# Mutating a helical minibinder against a GUN4-like protein

The target was a GUN4-like domain-containing protein from Okeania, or possibly one domain of it. Its binding site combined a largely hydrophobic helical surface near the N-terminus with a highly charged patch toward the C-terminus.

Target sequence: MSNLRLNESLRVILSDFLSLCNGLNIDELHKIFSKLHHKNKGLTLLKEIRDILEQDKNQKINISPTYPLPELSILPISIPPIELPIDRQVPQKPEETTILEPNFDPEIYGKLEDFLQKKKWKEADLETMRLMIEIADSIESSNHVPKNRDLITRLDSEDIQKIPDEALKIMDKLWFEYSNGNFGFSVKAKIWCKCKGRPGEFNFSIYKNKFAKYIGWYDGRKWIERYDDFNFSSEAKPGHLPSLSFPDQKNYQINRIRWKETFEVLLPRFFNCGLI

Starting binder, 93 residues: SRYKRELAEKRAIWRRISARSRALALEIHADADPNQEALAYLLGSLKFYYGVYISIVERIFEEAGDGFTSDEIDRVYEEGEAKYKDVVRVITQ

Backbone model:
């Protein structure tokens, strides 16, 4: 395949993408692009879109799929950087440690342990999410661009990939031991298998109709809608906690989708870490 | 409602992006020595386009409030993700 043909095909796909942006203005696109993976490319593209619309202040994007595109800097003219997922280049996952004893840094995990020891389940759940975010943000790469956590309060696929196996094992051990085996990632993994889920392979029908019902996230009619509606007691169903959910109250349907995505991305990790 | 029409339009565009990205990936892999830089660029672009698509869909659902059922919302996200994952699989084969 010639470079000319390759660039033409990429330009057609870019044109489709620009039509996807129709109906939004530059400020709205800036908010979306600033939250995303590869945001430097997105911000460059946004500057070029702004230059096209400069004379139409606050104009909503309205680009026909057949619109002739100017030469844009996002199209490949030269060899792209070595593999965009720098996180894939850092072997964070194959840390095959079987440290099962309490060999954890109490400065990192001590608050979680204290909450669990005192049966402060809600505080322990919030601390678990805080730890996962903090640990993901602490992992550096050569092209690391820190996320703005004022705008991005959710774990995404990139964040989950950064979390070491050891961190997941420590958090699971704390949840499991202080809940007398009722809670933890390992409990969820065992329940996933009981629900006939394949190890580490997400399936939405099994998730919704078997797994989520078993652990009390879904009752067959309604999902838990608000963070405060989780059962933060020792009487909760096995695997109910940690919730993997966020205390965001603006739109519970969007929160539920983000909640599902967090579980989906973590599920392979529960099996790849050897938690069961 | 206008939100259902807008959503249908965005879903159609995402299907088209997915289909064209998939076809390009297959065309690159048809070479005896596939251009790995082109595949990496396509993957990075697809990830970005998917992220923007999902953000736009989220915005539509936020603005619509109770205008969609949970099942409708689930099907939209499930389709979008399934297309994304299929194209990623073809790119990285």
């Amino acid at each position: 395949m010639s470079n000319l043909r390759l660039n033409e095909s990429l330009r057609v796909i870019l044109s489709d993408f620009l039509s996807l942006c129709n109906g939004l203005n530059i400020d709205e696109l800036h908010k979306i692009f600033s939250k995303l993976h590869h945001k430097n490319k997105g911000l460059t593209l946004l500057k070029e879109i702004r230059d096209i619309l400069e004379q139409d202040k606050n104009q909503k994007i309205n680009i026909s799929p057949t619109y002739p595109l100017p030469e844009l800097s996002i199209l490949p003219i030269s060899i792209p950087p070595i593999e965009l997922p720098i996180d894939r280049q850092v072997p964070q996952k194959p840390e095959e440690t079987t440290i099962l004893e309490p060999n954890f840094d109490p400065e990192i995990y001590g608050k979680l342990e204290d909450f669990l020891q005192k049966k402060k389940w809600k505080e322990a759940d919030l601390e678990t999410m805080r730890l996962m975010i903090e640990i993901a943000d602490s992992i550096e790469s050569s092209n690391h661009v820190p996320k703005n956590r004022d705008l991005i309060t959710r774990l995404d696929s990139e964040d989950i990939q950064k979390i070491p196996d050891e961190a997941l094992k420590i958090m699971d051990k704390l949840w499991f031991e202080y809940s007398n085996g009722n809670f933890g990632f390992s409990v969820k993994a065992k329940i996933w298998c009981k629900c006939k889920g394949r190890p580490g392979e997400f399936n939405f029908s099994i998730y919704k109709n078997k797994f989520a019902k078993y652990i009390g996230w879904y009752d067959g009619r309604k999902w838990i809608e608000r963070y405060d509606d989780f059962n933060f007691s020792s009487e909760a169903k096995p695997g109910h906690l940690p919730s993997l959910s966020f205390p965001d109250q603006k739109n519970y349907q969007i929160n539920r989708i983000r909640w599902k995505e967090t579980f989906e991305v973590l599920l392979p990790r529960f099996f790849n870490c050897g938690l069961i | 409602s206008r939100y259902k029409r807008e959503l249908a339009e965005k879903r159609a565009i995402w299907r088209r992006i997915s289909a064209r990205s998939r076809a390009l990936a297959l065309e690159i892999h048809a070479d005896a020595d596939p251009n790995q830089e082109a595949l990496a660029y396509l993957l990075g672009s697809l990830k970005f386009y998917y992220g923007v698509y999902i953000s736009i869909v989220e915005r539509i659902f936020e603005e619509a409030g109770d205008g969609f059922t949970s099942d409708e919302i689930d099907r939209v996200y499930e389709e979008g993700e399934a297309k994304y994952k299929d194209v990623v699989r073809v790119i990285t084969q």

All structures and binding effects described here were computed, not measured.

Binder helices 1 and 2 covered target residues such as L10, I13, F17 and L20, while helix 3 formed salt bridges with target K208, R256, K260 and E264. Each step mutated the working design, meaning the best binder so far, and was compared with it.

## Step 1: Y to K at position 53

This mutation was predicted to weaken binding greatly. Binder Y53 had rested against target L20, and with lysine there the binder could not be placed reliably. A charged group was probably a poor substitute for an aromatic ring beside leucine. Tyrosine stayed.

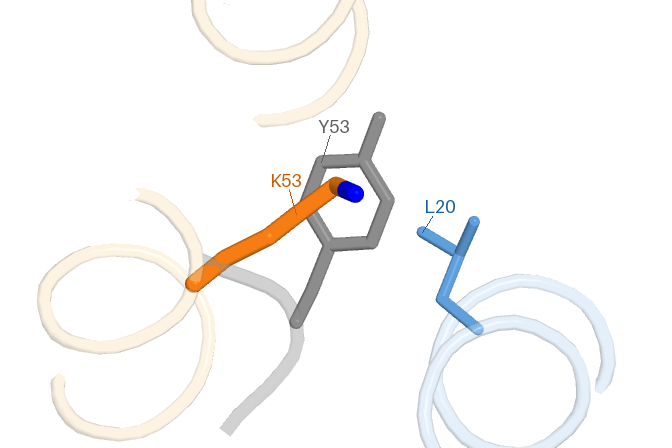
Y to K at position 53 beside target L20, with the old side chain gray, the new one orange and target residues blue. Only one of the repeated predictions is pictured each time, with dashes for its possible hydrogen bonds; some don't hold up in repeat predictions, and the text doesn't count them.

## Step 2: R to I at position 20, E to F at 81, K to R at 85

Computed binding went down sharply, and the set was dropped. Binder R20 had lain against target V12 and I13 and paired with target D16, while binder E81 and K85 had paired with target K260 and E264, respectively. No dependable complex emerged. Isoleucine and phenylalanine cannot form salt bridges, a plausible cause, but no mutation was tested alone.

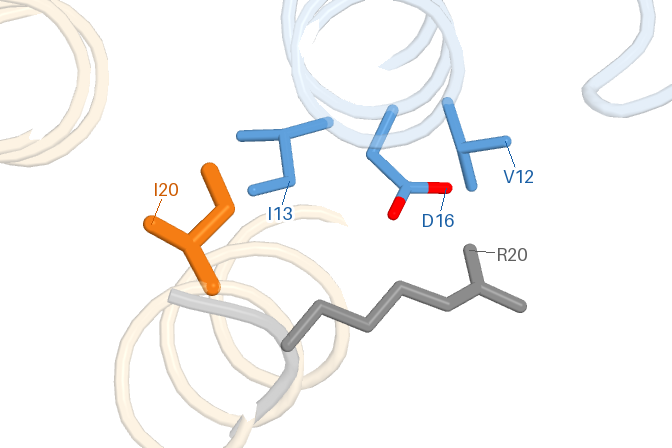
R to I at position 20, overlaid on the earlier pose, with target V12, I13 and D16.

## Step 3: I to A at position 56

The alanine variant underperformed in silico and was discarded. Binder I56 had touched target L20 and L24, whereas alanine made no lasting contact. The binder shifted: its S70 gained a hydrogen bond to target R256, but its Y41, F48 and V52 lost contact with target P76, G42 and F33, respectively. Isoleucine's bulk apparently helped seat helix 2.

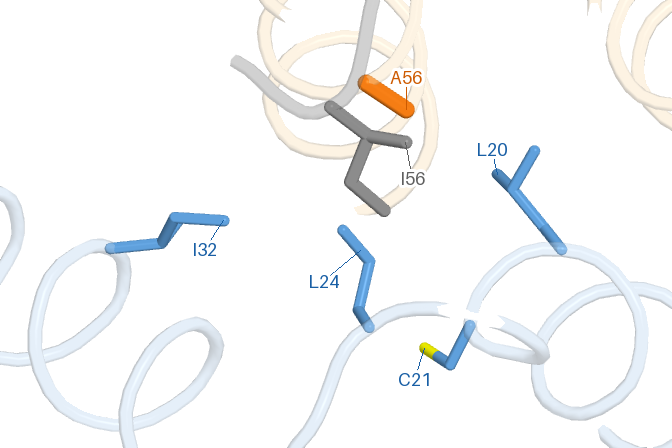
I to A at position 56, with target L20, C21, L24 and I32.

## Step 4: K to E at position 10, A to L at 38, Y to F at 49

Together these were predicted to diminish binding severely, and none was kept. Binder K10 had hydrogen-bonded to the backbone of target L20 and N22. Binder A38 had touched target L6, and binder Y49 target I13 and F17. The variant's placement was uncertain, so the charge reversal, added bulk or missing hydroxyl could each have contributed.

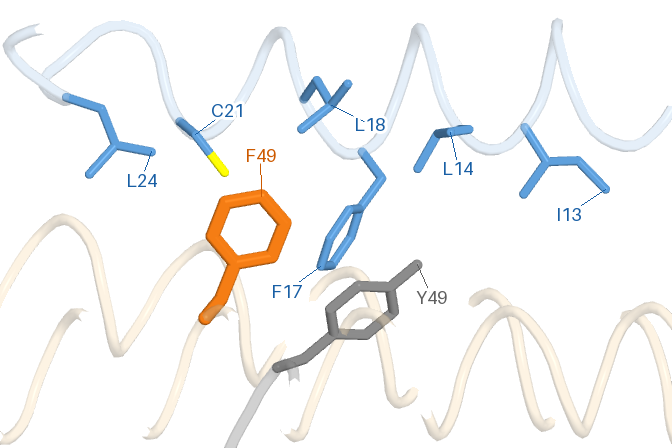
Y to F at position 49, with target residues including I13 and F17.

## Step 5: Y to I at position 53, I to V at 73, E to D at 81

Computed binding was about level, so the working design stood. Binder I53 still met target L20, suggesting, alongside step 1, that hydrophobicity mattered more there than a ring. Binder I73 had only grazed target R256, while valine nestled against target Q253 and I257. The backbone of binder F68 also gained a hydrogen bond to target Q253. The shorter binder D81 lost the salt bridge to target K260, so gains and losses may have cancelled.

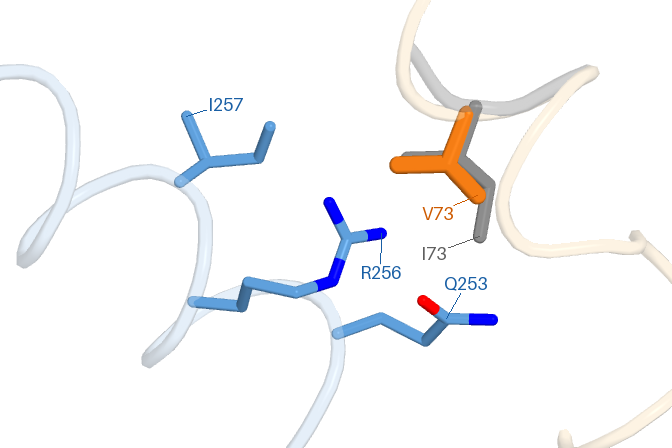
I to V at position 73, with target Q253, R256 and I257.

## Step 6: K to I at position 10, R to L at 16, E to D at 58

This variant underperformed badly in silico and was set aside. It had no trustworthy modelled position. Aliphatic side chains could reproduce neither binder K10's hydrogen bonding nor binder R16's salt bridge to target D16, which may explain the loss. Shortening binder E58 could also have disturbed its pairing with target R258.

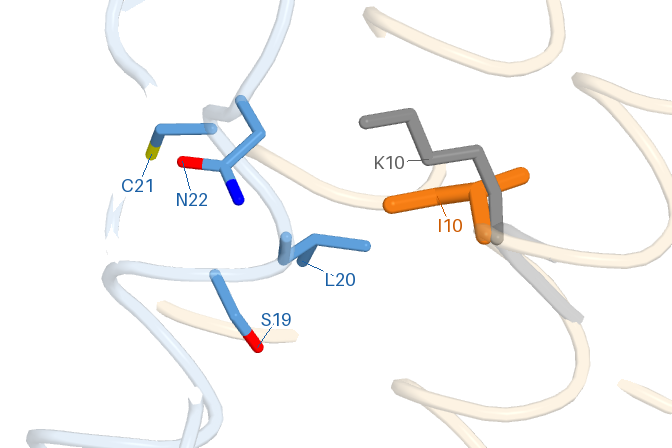
K to I at position 10, overlaid on the earlier pose, with target S19, L20, C21 and N22.

## Step 7: E to D at position 37

Predicted binding was essentially unchanged, and the mutation was not adopted. Neither acid held a consistent contact with the target, so removing a methylene group presumably mattered little.

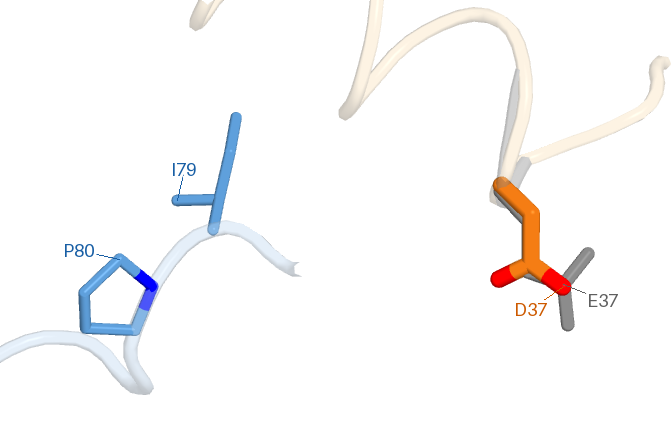
E to D at position 37, with target I79 and P80.

## Step 8: E to F at position 27, Y to W at 49, E to A at 78

A steep fall in computed binding ruled out this set, and no clear arrangement was found for the complex. Binder E27 had touched target M1 and paired with target R5, and binder E78 had lain against target F204. Losing those interactions may have hurt, as might fitting a larger ring against target I13 and F17.

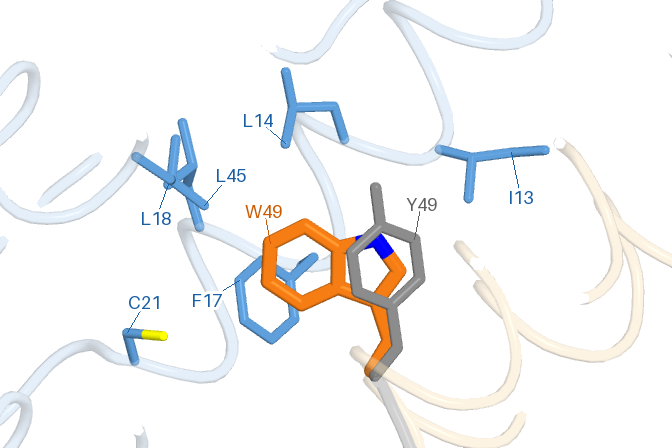
Y to W at position 49, overlaid on the earlier pose, with target residues including I13, F17 and L45.

## Step 9: I to D at position 17, I to Y at 56, Y to W at 77

These mutations were predicted to weaken binding markedly and were rejected. Binder I17 had sat against target D16 and F17, where aspartate would face a like charge and a nonpolar ring. Larger side chains at binder positions 56 and 77 might have crowded target L20, L24 and I257. Without a reliable structure, these remained conjectures.

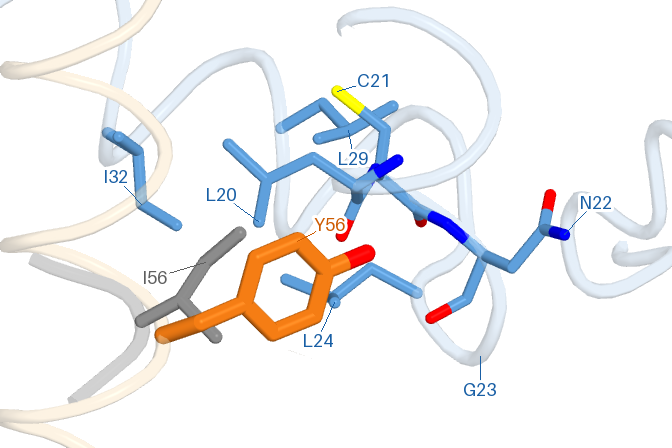
I to Y at position 56, overlaid on the earlier pose, with target residues including L20, L24 and I32.

## Step 10: N to K at position 35, A to L at 40, Y to T at 77

The variant roughly matched the working design in silico and did not replace it. Binder N35 and A40 had only brushed the target. Now the lysine hydrogen-bonded to target N3 and the backbone of target M1, and the leucine leaned on target L84. Threonine preserved tyrosine's contact with target I257. Further contacts formed elsewhere, leaving the absence of a predicted gain unexplained.

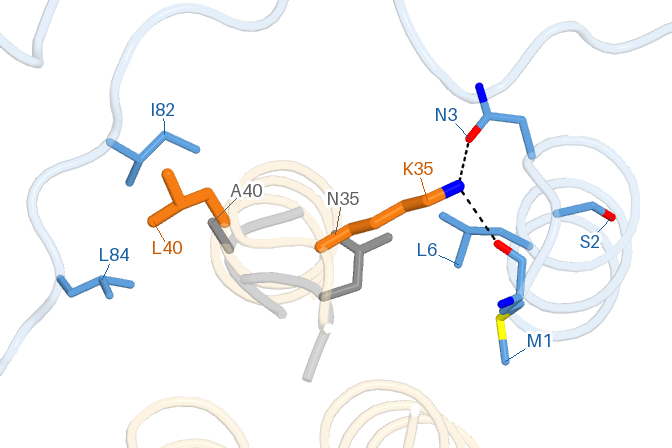
N to K at position 35 and A to L at position 40, with target residues including M1, N3 and L84.

## Step 11: R to V at position 20, G to Q at 44, V to M at 52

Computed binding went far down, the binder could not be positioned with confidence, and the set was abandoned. As in step 2, binder position 20 lost the charge that paired with target D16. Binder V52 had fitted against target F17, I32 and F33, where methionine may have been too long. Binder G44 had no regular target contact, though glutamine could also have contributed.

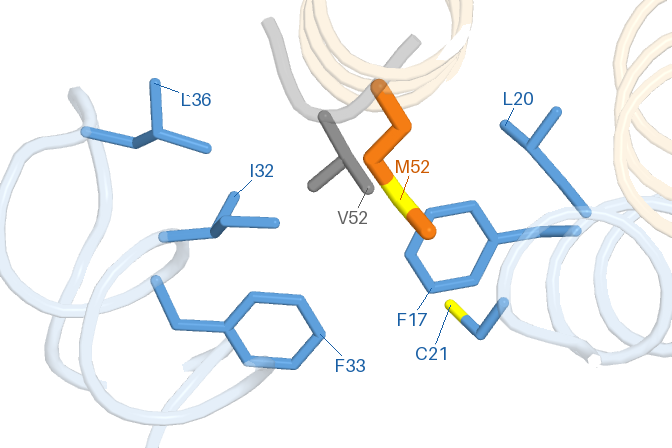
V to M at position 52, overlaid on the earlier pose, with target residues including F17, I32 and F33.

## Step 12: E to P at position 37, K to A at 47, F to W at 61

This combination underperformed heavily in silico, gave no convincing complex and was dropped. None of the original residues had steadily touched the target, so contacts did not explain the result. Proline or the bulky tryptophan may have distorted the binder itself.

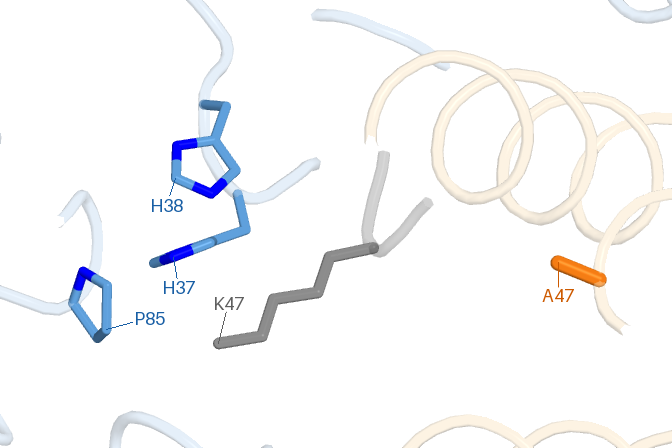
K to A at position 47, overlaid on the earlier pose, with target H37, H38 and P85.

## Step 13: D to N at position 66

The asparagine variant outperformed the working design in silico and took its place. The mutation removed a negative charge from a binder loop, at a position with no persistent target contact before or after. Elsewhere, binder E58 lost its salt bridge to target R258, and binder R59 its packing against target E28. These changes offered no clear reason for the gain.

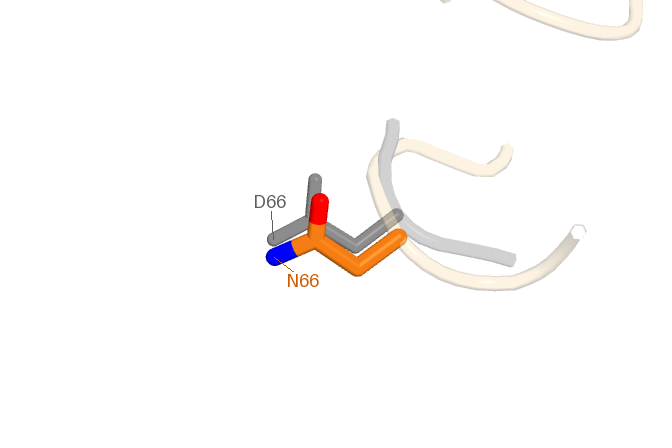
D to N at position 66, with no target residue near enough to draw.

## Step 14: A to R at position 40, S to D at 70, R to E at 75

These mutations were predicted to boost binding greatly, and all were carried forward. Binder S70 had scarcely reached target W223 and R256. Aspartate settled against both and against target K222, hydrogen-bonded to the W223 backbone, and formed a salt bridge and a backbone hydrogen bond with R256, despite the like charge of nearby target E225.

Along helix 3, binder D71 gained a hydrogen bond to target Y218, binder D74 met target W223, and binder E78 paired with target K260. Binder R40 lost alanine's contact with target I82, and position 75 had no steady partner either way. Binder D70 was therefore the likeliest contributor, although it was never tested alone.

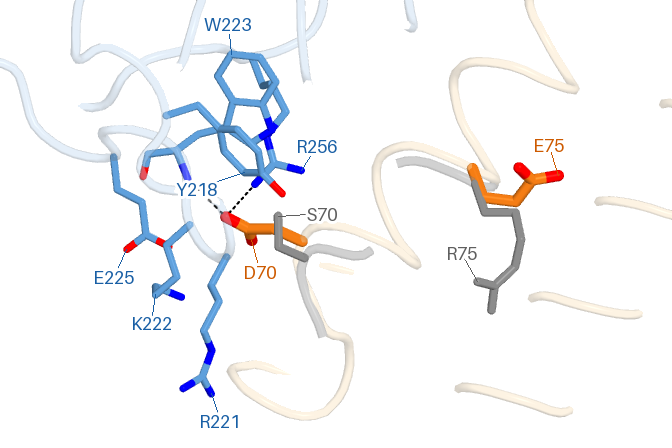
S to D at position 70 and R to E at position 75, with target Y218, R221, K222, W223, E225 and R256.

## The resulting design

The best design carried D to N at position 66, A to R at 40, S to D at 70 and R to E at 75. It far outperformed the starting binder in silico, with a confidently predicted interface.

Final sequence: SRYKRELAEKRAIWRRISARSRALALEIHADADPNQEALRYLLGSLKFYYGVYISIVERIFEEAGNGFTDDEIDEVYEEGEAKYKDVVRVITQ

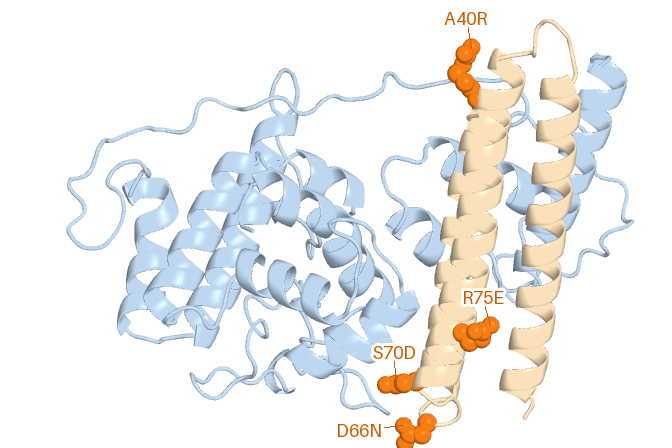
The final complex, with the target pale blue, the binder pale orange and the mutated side chains as orange spheres.

## What this target wants from a binder

The predictions favored hydrophobic side chains over target F17, L20, L24 and I32. Single mutations gave the firmest evidence: binder position 56 preferred isoleucine to alanine, and position 53 tyrosine to lysine, with isoleucine also tolerated there in combination. Binder I17, Y49 and V52 extended this surface, as did binder L24, Y41 and F48, which were never varied.

Around it, the predictions favored complementary polar groups: binder K10 at the target backbone, binder R16 and R20 at target D16, and acids at binder positions 70, 71, 74 and 78 facing target K208, R256 and K260. They argued against nonpolar replacements for those basic binder residues, charges within the hydrophobic surface, and larger side chains at binder positions 49, 52 and 56, although most of these cautions rested on mutations made together.